# An antibody Fv against a Rhodospirillales aromatic compounds catabolism protein

The starting design is an antibody Fv that lies across the strands and adjoining loops of its target, an aromatic compounds catabolism protein from Rhodospirillales (possibly one domain of it). All structures and binding effects here come from computation, not measurement.

Target: MSSSDEPIDVADLVGFSAHLDLHLVEWSENFARMEVKVRGIHLNRSGIVHGGLYATLLDAAAGYTGVWTPPGADPKRAITLSLTTNYLGKTAAGKVICTSRCIGGGRSIFYAEGSVHDDQGQLLATGQSTHRIRTTWVPPAAEEASS

Starting design: VH: QVQLQQSGAELVKPGASVKLSCKASGYSFTYADMYWVKQRPGQGLEWIGEIFPRRDTTNFNEKFKSKATLTVDKSSSTAYMQLSSLTSEDSAVYYCTRRLVNDYWGQGTLVTVSA VL: DIQMTQSPASLSVSVGETVTITCRASENINKLLAWYQQKQGKSPQLLVYAASRLADGVPSRFSGSGSGTQYSLKINSLQSEDFGSYYCQHLYGPPGTFGGGTKLEIK

Computed backbone of the complex, before any changes:
Amino acid sequence: MSSSDEPIDVADLVGFSAHLDLHLVEWSENFARMEVKVRGIHLNRSGIVHGGLYATLLDAAAGYTGVWTPPGADPKRAITLSLTTNYLGKTAAGKVICTSRCIGGGRSIFYAEGSVHDDQGQLLATGQSTHRIRTTWVPPAAEEASS
Amino acid sequence: QVQLQQSGAELVKPGASVKLSCKASGYSFTYADMYWVKQRPGQGLEWIGEIFPRRDTTNFNEKFKSKATLTVDKSSSTAYMQLSSLTSEDSAVYYCTRRLVNDYWGQGTLVTVSA
Amino acid sequence: DIQMTQSPASLSVSVGETVTITCRASENINKLLAWYQQKQGKSPQLLVYAASRLADGVPSRFSGSGSGTQYSLKINSLQSEDFGSYYCQHLYGPPGTFGGGTKLEIK
């Protein structure tokens, strides 16, 4: 008996982001902050954080920035259309923090910029992205996912 | 090492203005918001507002929107808050803190408004 | 604005006791909640973020929990260095409102 009648908090990540142990830690109009504690699953063969983790953070955090809604408003979701990432530094441990900002857009499209830092505030990566806002979204049920 | 070093205590008269500073070092100043917090003696913390140095964009608690002005000087990595039309209710310690998992706070600046 | 109602306002307890402090948000804040410790004369220090995750260097006797509008900070086996004031803050849109605080004093 699995039911998802309870509303899912938008901050509760699922799937890929949850597997990577990403966490939304702040969310405001045009702003999101996410972080992850570095673990072995985040490292490349050289023992430093994989560039793909930074891209994932930039993608996920940016998606939140254009879809913040005040309490009680209908939730929104975003789909990433493009993401460009620059890798500027490296780390192997501690926390990795991504901040992202919506910097422009319109009713259905928004643009974001983001940066990834270590827990001392040293820059690891930057990114910019384009997103489409979806006005309705229903999470797939377990039965629908299997079909 | 990350540091946020705030300006010294201020003793000011009602109706005056004061400009507080917060000098940042040891991190990417332009990529992190700086936000300001008020604490009246023996009381709790109030969020005042924030500034993003890269774009000079601000957000305020509506309570403080006409009271506080936030600016930055990127070349000196310094954030400023000006408080205007001071009253006794503005007597407080004011903190700056950077908006990257708030591990770093300034030491606070005491403002005393006294006739 | 989202109001944060923090209780109790003060506690007088002994070393070794277990303490629970609560915050209620006026609206769902999606676990976007932080807890701070402030010792007298010092700046606040982050204890917990994202409702339940410990900041680096925070002892495991601290734990945070909650969802929706109800959140708690628990301190097991209180130590003498734990006395001071505690604040919650939501991080779900401006203004990031703080709770009224809880002063934890030695009995």

Numbering runs sequentially along each chain. Antibody residues are marked heavy or light, and all others belong to the target. The heavy chain holds the Gly121 loop and forms salt bridges with Glu26, Arg101 and Glu113. The light chain covers the strand from His23 to Trp27 and reaches Pro71.

## Heavy CDR1 and the light-chain face

What does heavy Ser28Thr do? Predicted binding is much weaker. This CDR1 serine hydrogen-bonds to the backbone of Gly121 through both its main chain and its side chain. Threonine keeps the hydroxyl, but its extra methyl may crowd so close a fit. The mutant has no reliable pose to check this against.

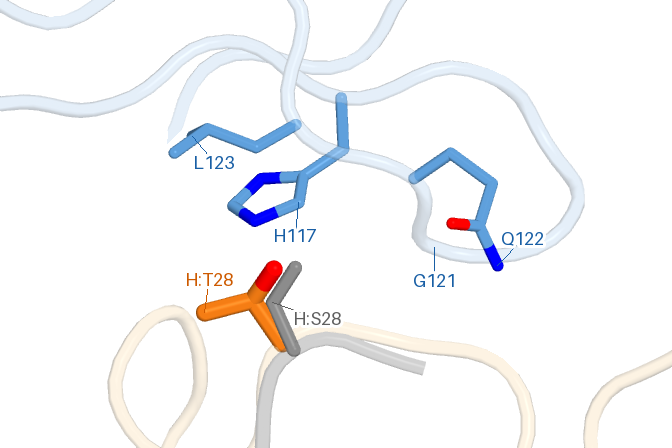
Heavy Ser28Thr, laid onto the earlier pose near His117, Gly121 and Leu123, with the old side chain gray, the new one orange and target residues blue. Throughout, dashed lines are the polar contacts of just the one model drawn; the text goes by what most predictions agree on, which may be fewer bonds.

How do heavy Tyr27Asp and Arg55Leu fare with light Leu32Tyr and Tyr49Thr? They are expected to hurt badly, and the model cannot place the mutant with confidence. In the current lead, heavy Tyr27 rests on Gly121, heavy Arg55 pairs with Glu113, light Leu32 covers Leu24 through Trp27, and light Tyr49 touches Val25 and bonds to Glu35. Any of these could be the costly one to change.

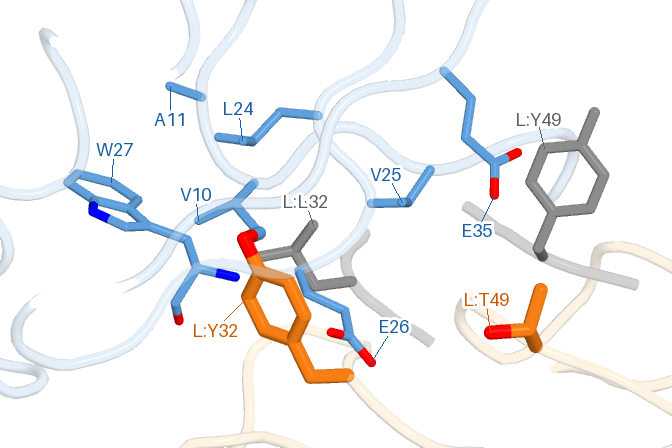
Light Leu32Tyr and Tyr49Thr beside Leu24, Val25, Trp27 and Glu35.

What about heavy Asp33Tyr and Val101Leu with light Tyr49Lys and Pro94Ile? Predicted binding falls sharply, leaving no dependable pose. Tyrosine cannot reproduce the salt bridge from heavy Asp33 to Arg101, a plausible cause. However, the mutations also alter heavy Val101 against Ile97, light Tyr49 against Val25 and Glu35, and light Pro94, which only grazes Ser28 and Glu29.

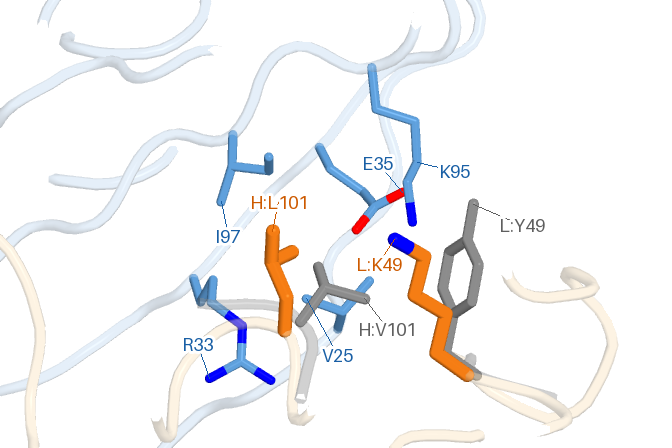
Heavy Val101Leu and light Tyr49Lys, laid onto the earlier pose near Val25, Glu35 and Ile97.

## Aromatic side chains in the CDRs

What happens with heavy Phe52Met and light Tyr92Val? Modelled binding is far weaker and the pose uncertain. Heavy Phe52 lies against Arg101, while light Tyr92 nestles among Trp27, Trp68 and Pro71 and bonds to the Thr69 backbone. Flat rings suit such partners, and neither replacement offers one.

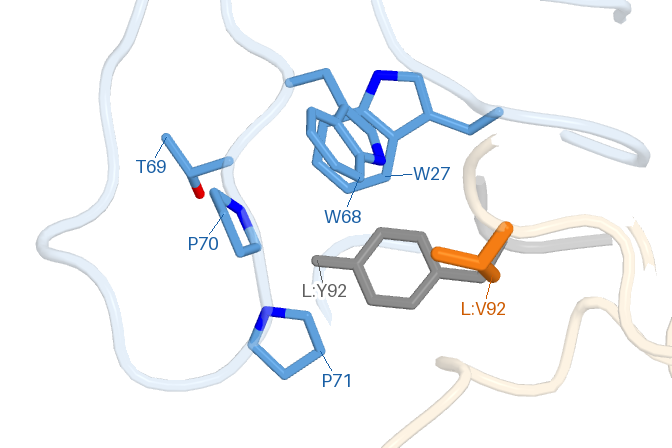
Light Tyr92Val among Trp27, Trp68, Thr69 and Pro71.

How does a mutant with heavy Tyr31Asn, Arg55Ala and Tyr104Ile plus light Leu91Ile compare? Its predicted binding is much weaker, with no trustworthy placement. Heavy Tyr31 spans Ser115, His117, Leu123 and Thr126, probably too broad a patch for asparagine, and alanine cannot pair with Glu113. Light Leu91 sits on Glu26 and bonds backbone to backbone with Trp27, whereas heavy Tyr104 only brushes the target. Their separate effects are unknown.

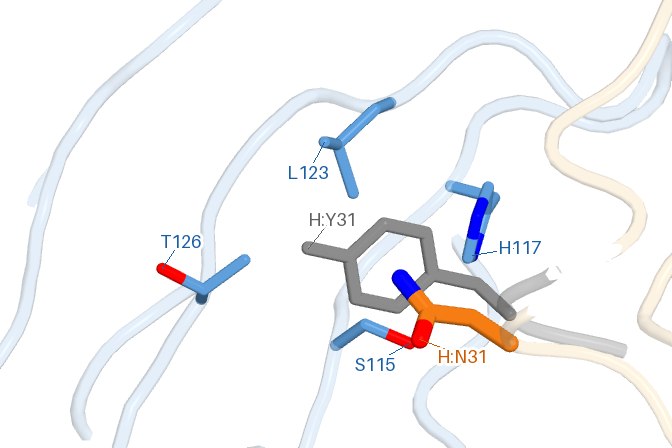
Heavy Tyr31Asn, laid onto the earlier pose near Ser115, His117, Leu123 and Thr126.

What does light Tyr92Phe do alone? It is expected to hurt greatly. Only the hydroxyl is removed, yet the pose becomes unreliable. That suggests the hydrogen bond to the Thr69 backbone matters in this design, beyond the packing of the ring.

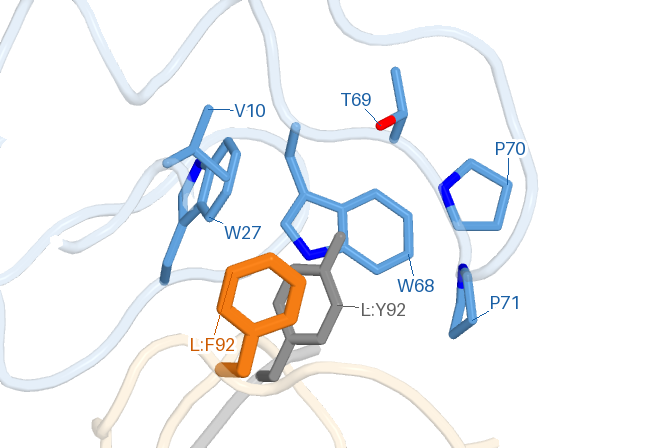
Light Tyr92Phe, laid onto the earlier pose near Trp27, Trp68, Thr69 and Pro71.

## The target face around Ile97 and Arg101

What follows from heavy Leu100Ser with light Asp56Leu? Predicted binding drops steeply, and no clear pose emerges. Removing light Asp56 should ease a repulsion with Asp119. Serine, though, is probably too small and polar to replace the CDR3 leucine against Ile97 and His117, which makes it the likelier cause.

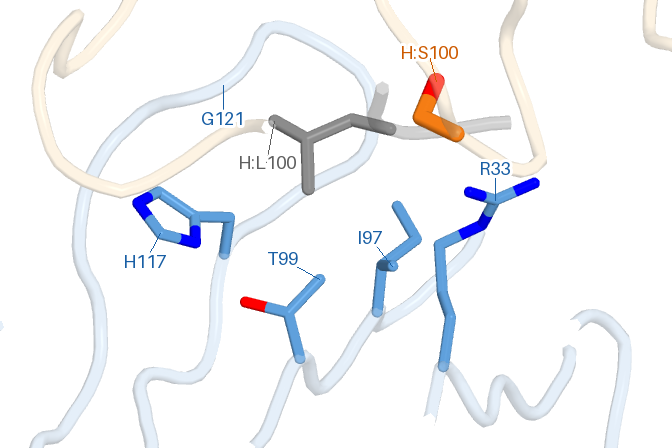
Heavy Leu100Ser, laid onto the earlier pose near Ile97 and His117.

And heavy Asp33Trp by itself? Computed binding is far weaker, without a credible pose. A bulky neutral ring replaces the carboxylate that pairs with Arg101, so lost charge, crowding or both may be responsible.

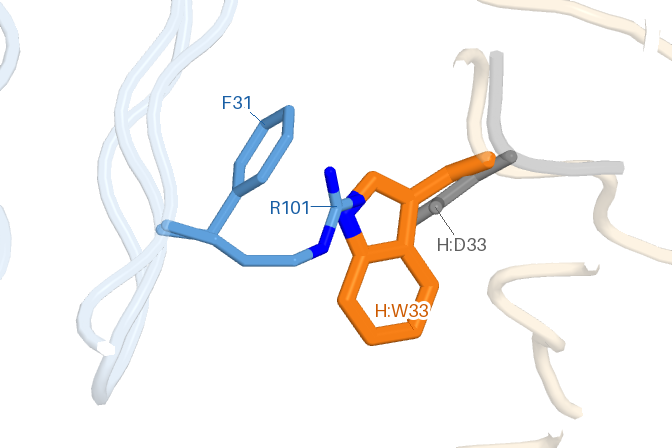
Heavy Asp33Trp, laid onto the earlier pose near Phe31 and Arg101.

## The light chain around Trp27

How do light Leu32Gln and Gly96Leu fare? Predicted binding is stronger, and this mutant becomes the current lead. The CDR1 glutamine gives up leucine's contacts with Leu24 and Val25, stays on Glu26 and Trp27, and adds a hydrogen bond to the Trp27 backbone. Light Arg53 gains a salt bridge to Glu35, and heavy Glu50 no longer sits close to the like-charged Glu26. Light position 96 has no lasting target contact either way, though an indirect contribution is possible.

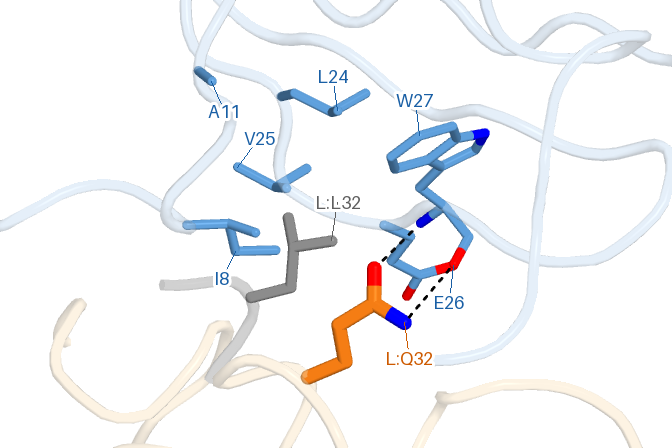
Light Leu32Gln beside Leu24, Val25, Glu26 and Trp27.

What do heavy Phe52Asp and light Tyr92Ala do? The pair is expected to hurt severely, and the pose is in doubt. Aspartate could in principle pair with Arg101, but it lacks the ring that lies against that residue. Alanine is probably too short to reach Trp68 and Pro71 as light Tyr92 does.

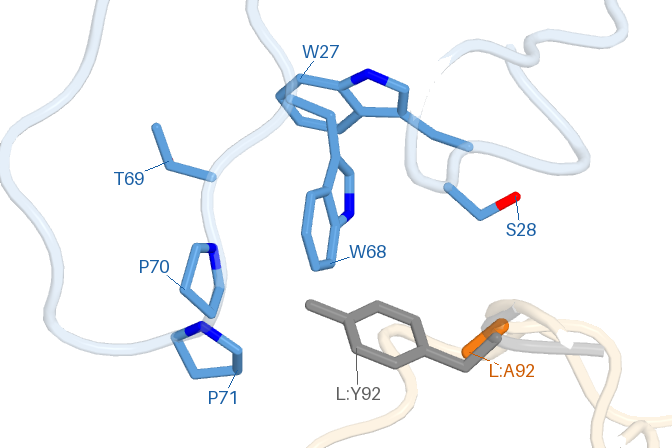
Light Tyr92Ala, laid onto the earlier pose near Trp27, Trp68 and Pro71.

## Heavy CDR2 and CDR3

What is the effect of heavy Phe52Tyr? It strengthens predicted binding and is carried forward. The ring still rests on Arg101 and the residue now hydrogen-bonds to it too, so the added hydroxyl probably explains the gain. Nearby, heavy Ser28 trades a bond to His117 for one to the Leu123 backbone.

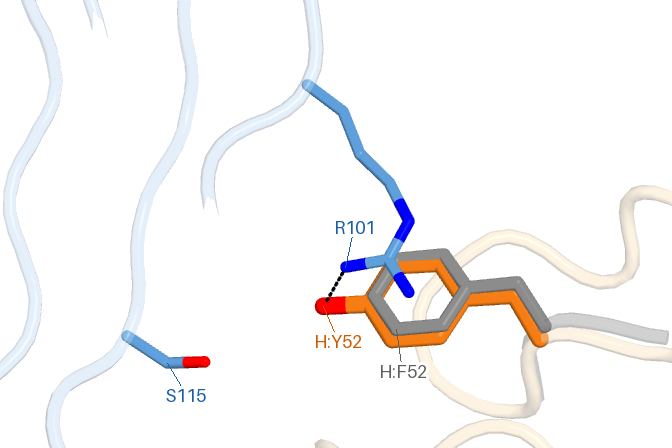
Heavy Phe52Tyr beside Arg101 and Ser115.

What about heavy Arg54Leu with heavy Val101Gly? Together they are expected to help, and both join the current lead. Their own contacts do not explain this: heavy position 54 loses its salt bridge to Glu113, and heavy position 101 stops packing on Ile97. The complex may settle better overall, since heavy Leu100 gains contact with His117, and light Asn30 and Lys31 both engage Asp9.

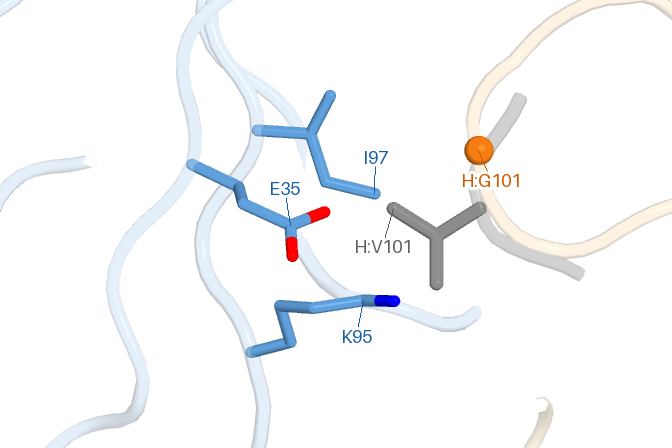
Heavy Val101Gly near Glu35, Lys95 and Ile97.

How do heavy Arg55Gly and Arg99Leu combine with light Gln32Met and Ser52Val? Predicted binding is much weaker, and the antibody adopts a different pose. The salt bridges from heavy Arg55 to Glu113 and heavy Arg99 to Glu26 vanish. Heavy Leu99 lands on Ile109, light Met32 leaves Trp27 for the patch around Gly104 and Tyr111, and light position 52 loses its faint contact. Dropping several polar anchors at once may be what unseats the antibody.

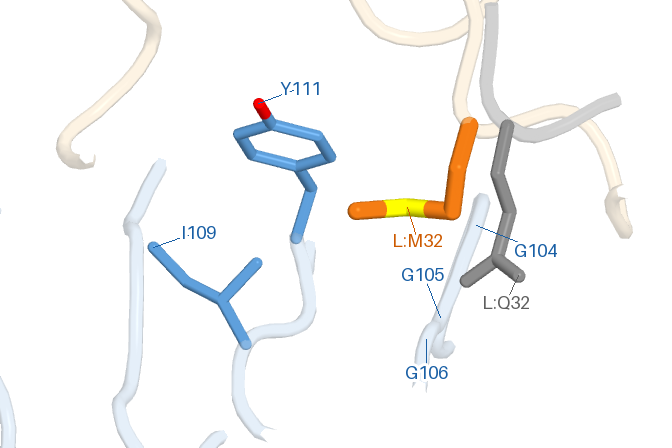
Light Gln32Met near Gly104, Gly105, Ile109 and Tyr111, with the earlier binder laid onto the mutant's pose.

What comes of heavy Arg99Gly with light Gln32Leu, Pro94Arg and Leu96Gly? Modelled binding is stronger, so all four are kept, returning light positions 32 and 96 to their starting residues. Heavy Gly99 gives up the Glu26 salt bridge but also removes a positive charge beside Arg33, and heavy Tyr35 now bonds to Glu26. Light Leu32 swaps glutamine's hydrogen bond for packing on Leu24 and Val25. Light Arg94 reaches Ser28 and the Glu29 backbone, where proline had no steady contact, while light position 96 stays off the target. No single mutation can be credited.

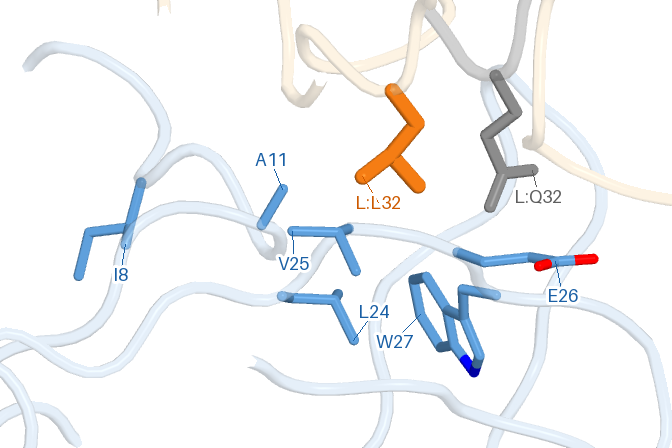
Light Gln32Leu beside Leu24, Val25, Glu26 and Trp27.

How about heavy Tyr52Trp, Arg55Thr and Leu100Lys with light Arg53Glu? This set is expected to hurt considerably. Heavy Trp52 touches Arg101 without the hydrogen bond, and heavy Thr55 loses Glu113. Light Glu53 gains a salt bridge to Lys37 but faces the negative Asp21, arginine's former partner. Heavy Lys100 keeps leucine's packing and adds a bond to His117, yet several heavy-chain contacts with the Gly121 loop disappear.

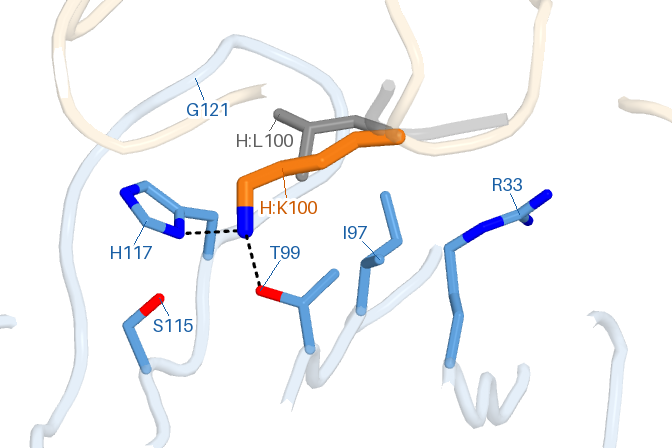
Heavy Leu100Lys near Arg33, Ile97 and His117.

What does heavy Leu100Lys do alongside heavy Tyr35Ile? Predicted binding is weaker. Isoleucine cannot keep the hydrogen bond to Glu26, and lysine bonds to His117 but leaves Ile97. Contacts with Gln120 and Gln122 are lost in both heavy Lys100 mutants, hinting that lysine disturbs this edge, although it is never tried alone.

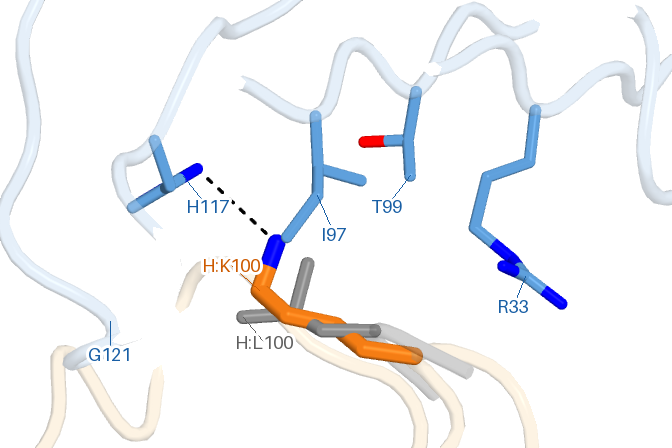
Heavy Leu100Lys near Ile97, His117 and Gly121.

## What the target wants

The best design carries heavy Phe52Tyr, Arg54Leu, Arg99Gly and Val101Gly with light Pro94Arg. Its predicted binding is far stronger than the starting design's, and its interface is modelled with confidence.

Final design: VH: QVQLQQSGAELVKPGASVKLSCKASGYSFTYADMYWVKQRPGQGLEWIGEIYPLRDTTNFNEKFKSKATLTVDKSSSTAYMQLSSLTSEDSAVYYCTRGLGNDYWGQGTLVTVSA VL: DIQMTQSPASLSVSVGETVTITCRASENINKLLAWYQQKQGKSPQLLVYAASRLADGVPSRFSGSGSGTQYSLKINSLQSEDFGSYYCQHLYGRPGTFGGGTKLEIK

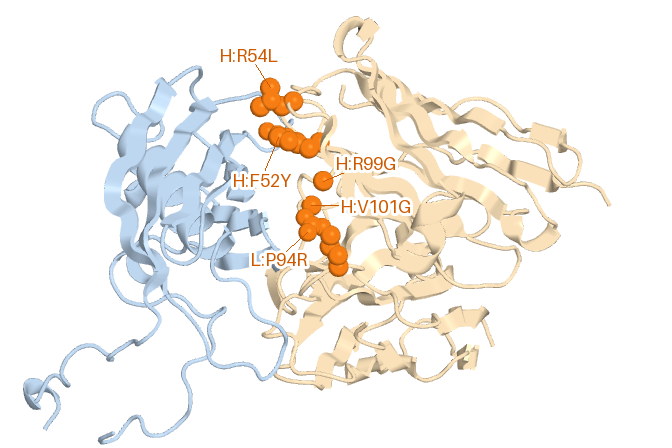
The whole final complex, with the target pale blue, the binder pale orange and side chains that differ from the start as orange spheres.

The clearest predictions come from single mutations. They favor a small serine at heavy 28 against the Gly121 loop, aspartate at heavy 33 and tyrosine at heavy 52 around Arg101, and tyrosine at light 92 among Trp27, Trp68 and Pro71.

Less directly, the predictions favor heavy Tyr31 over the Leu123 patch, heavy Leu100 on Ile97 and His117, heavy Tyr35 at Glu26, heavy Arg55 opposite Glu113 and light Arg53 opposite Asp21. Light position 32 accommodates leucine or glutamine along the Trp27 strand, and light Arg94 extends the contact to Glu29. Glycines suit heavy 99 and 101 alongside their companion mutations, and the salt bridges from heavy 54 and 99 appear dispensable.

The changes to avoid, by these predictions, are added bulk at heavy 28 or 33, loss of the light Tyr92 hydroxyl and, more tentatively, loss of the ring at heavy 52, a polar residue at heavy 100, or loss of the heavy Arg55 charge.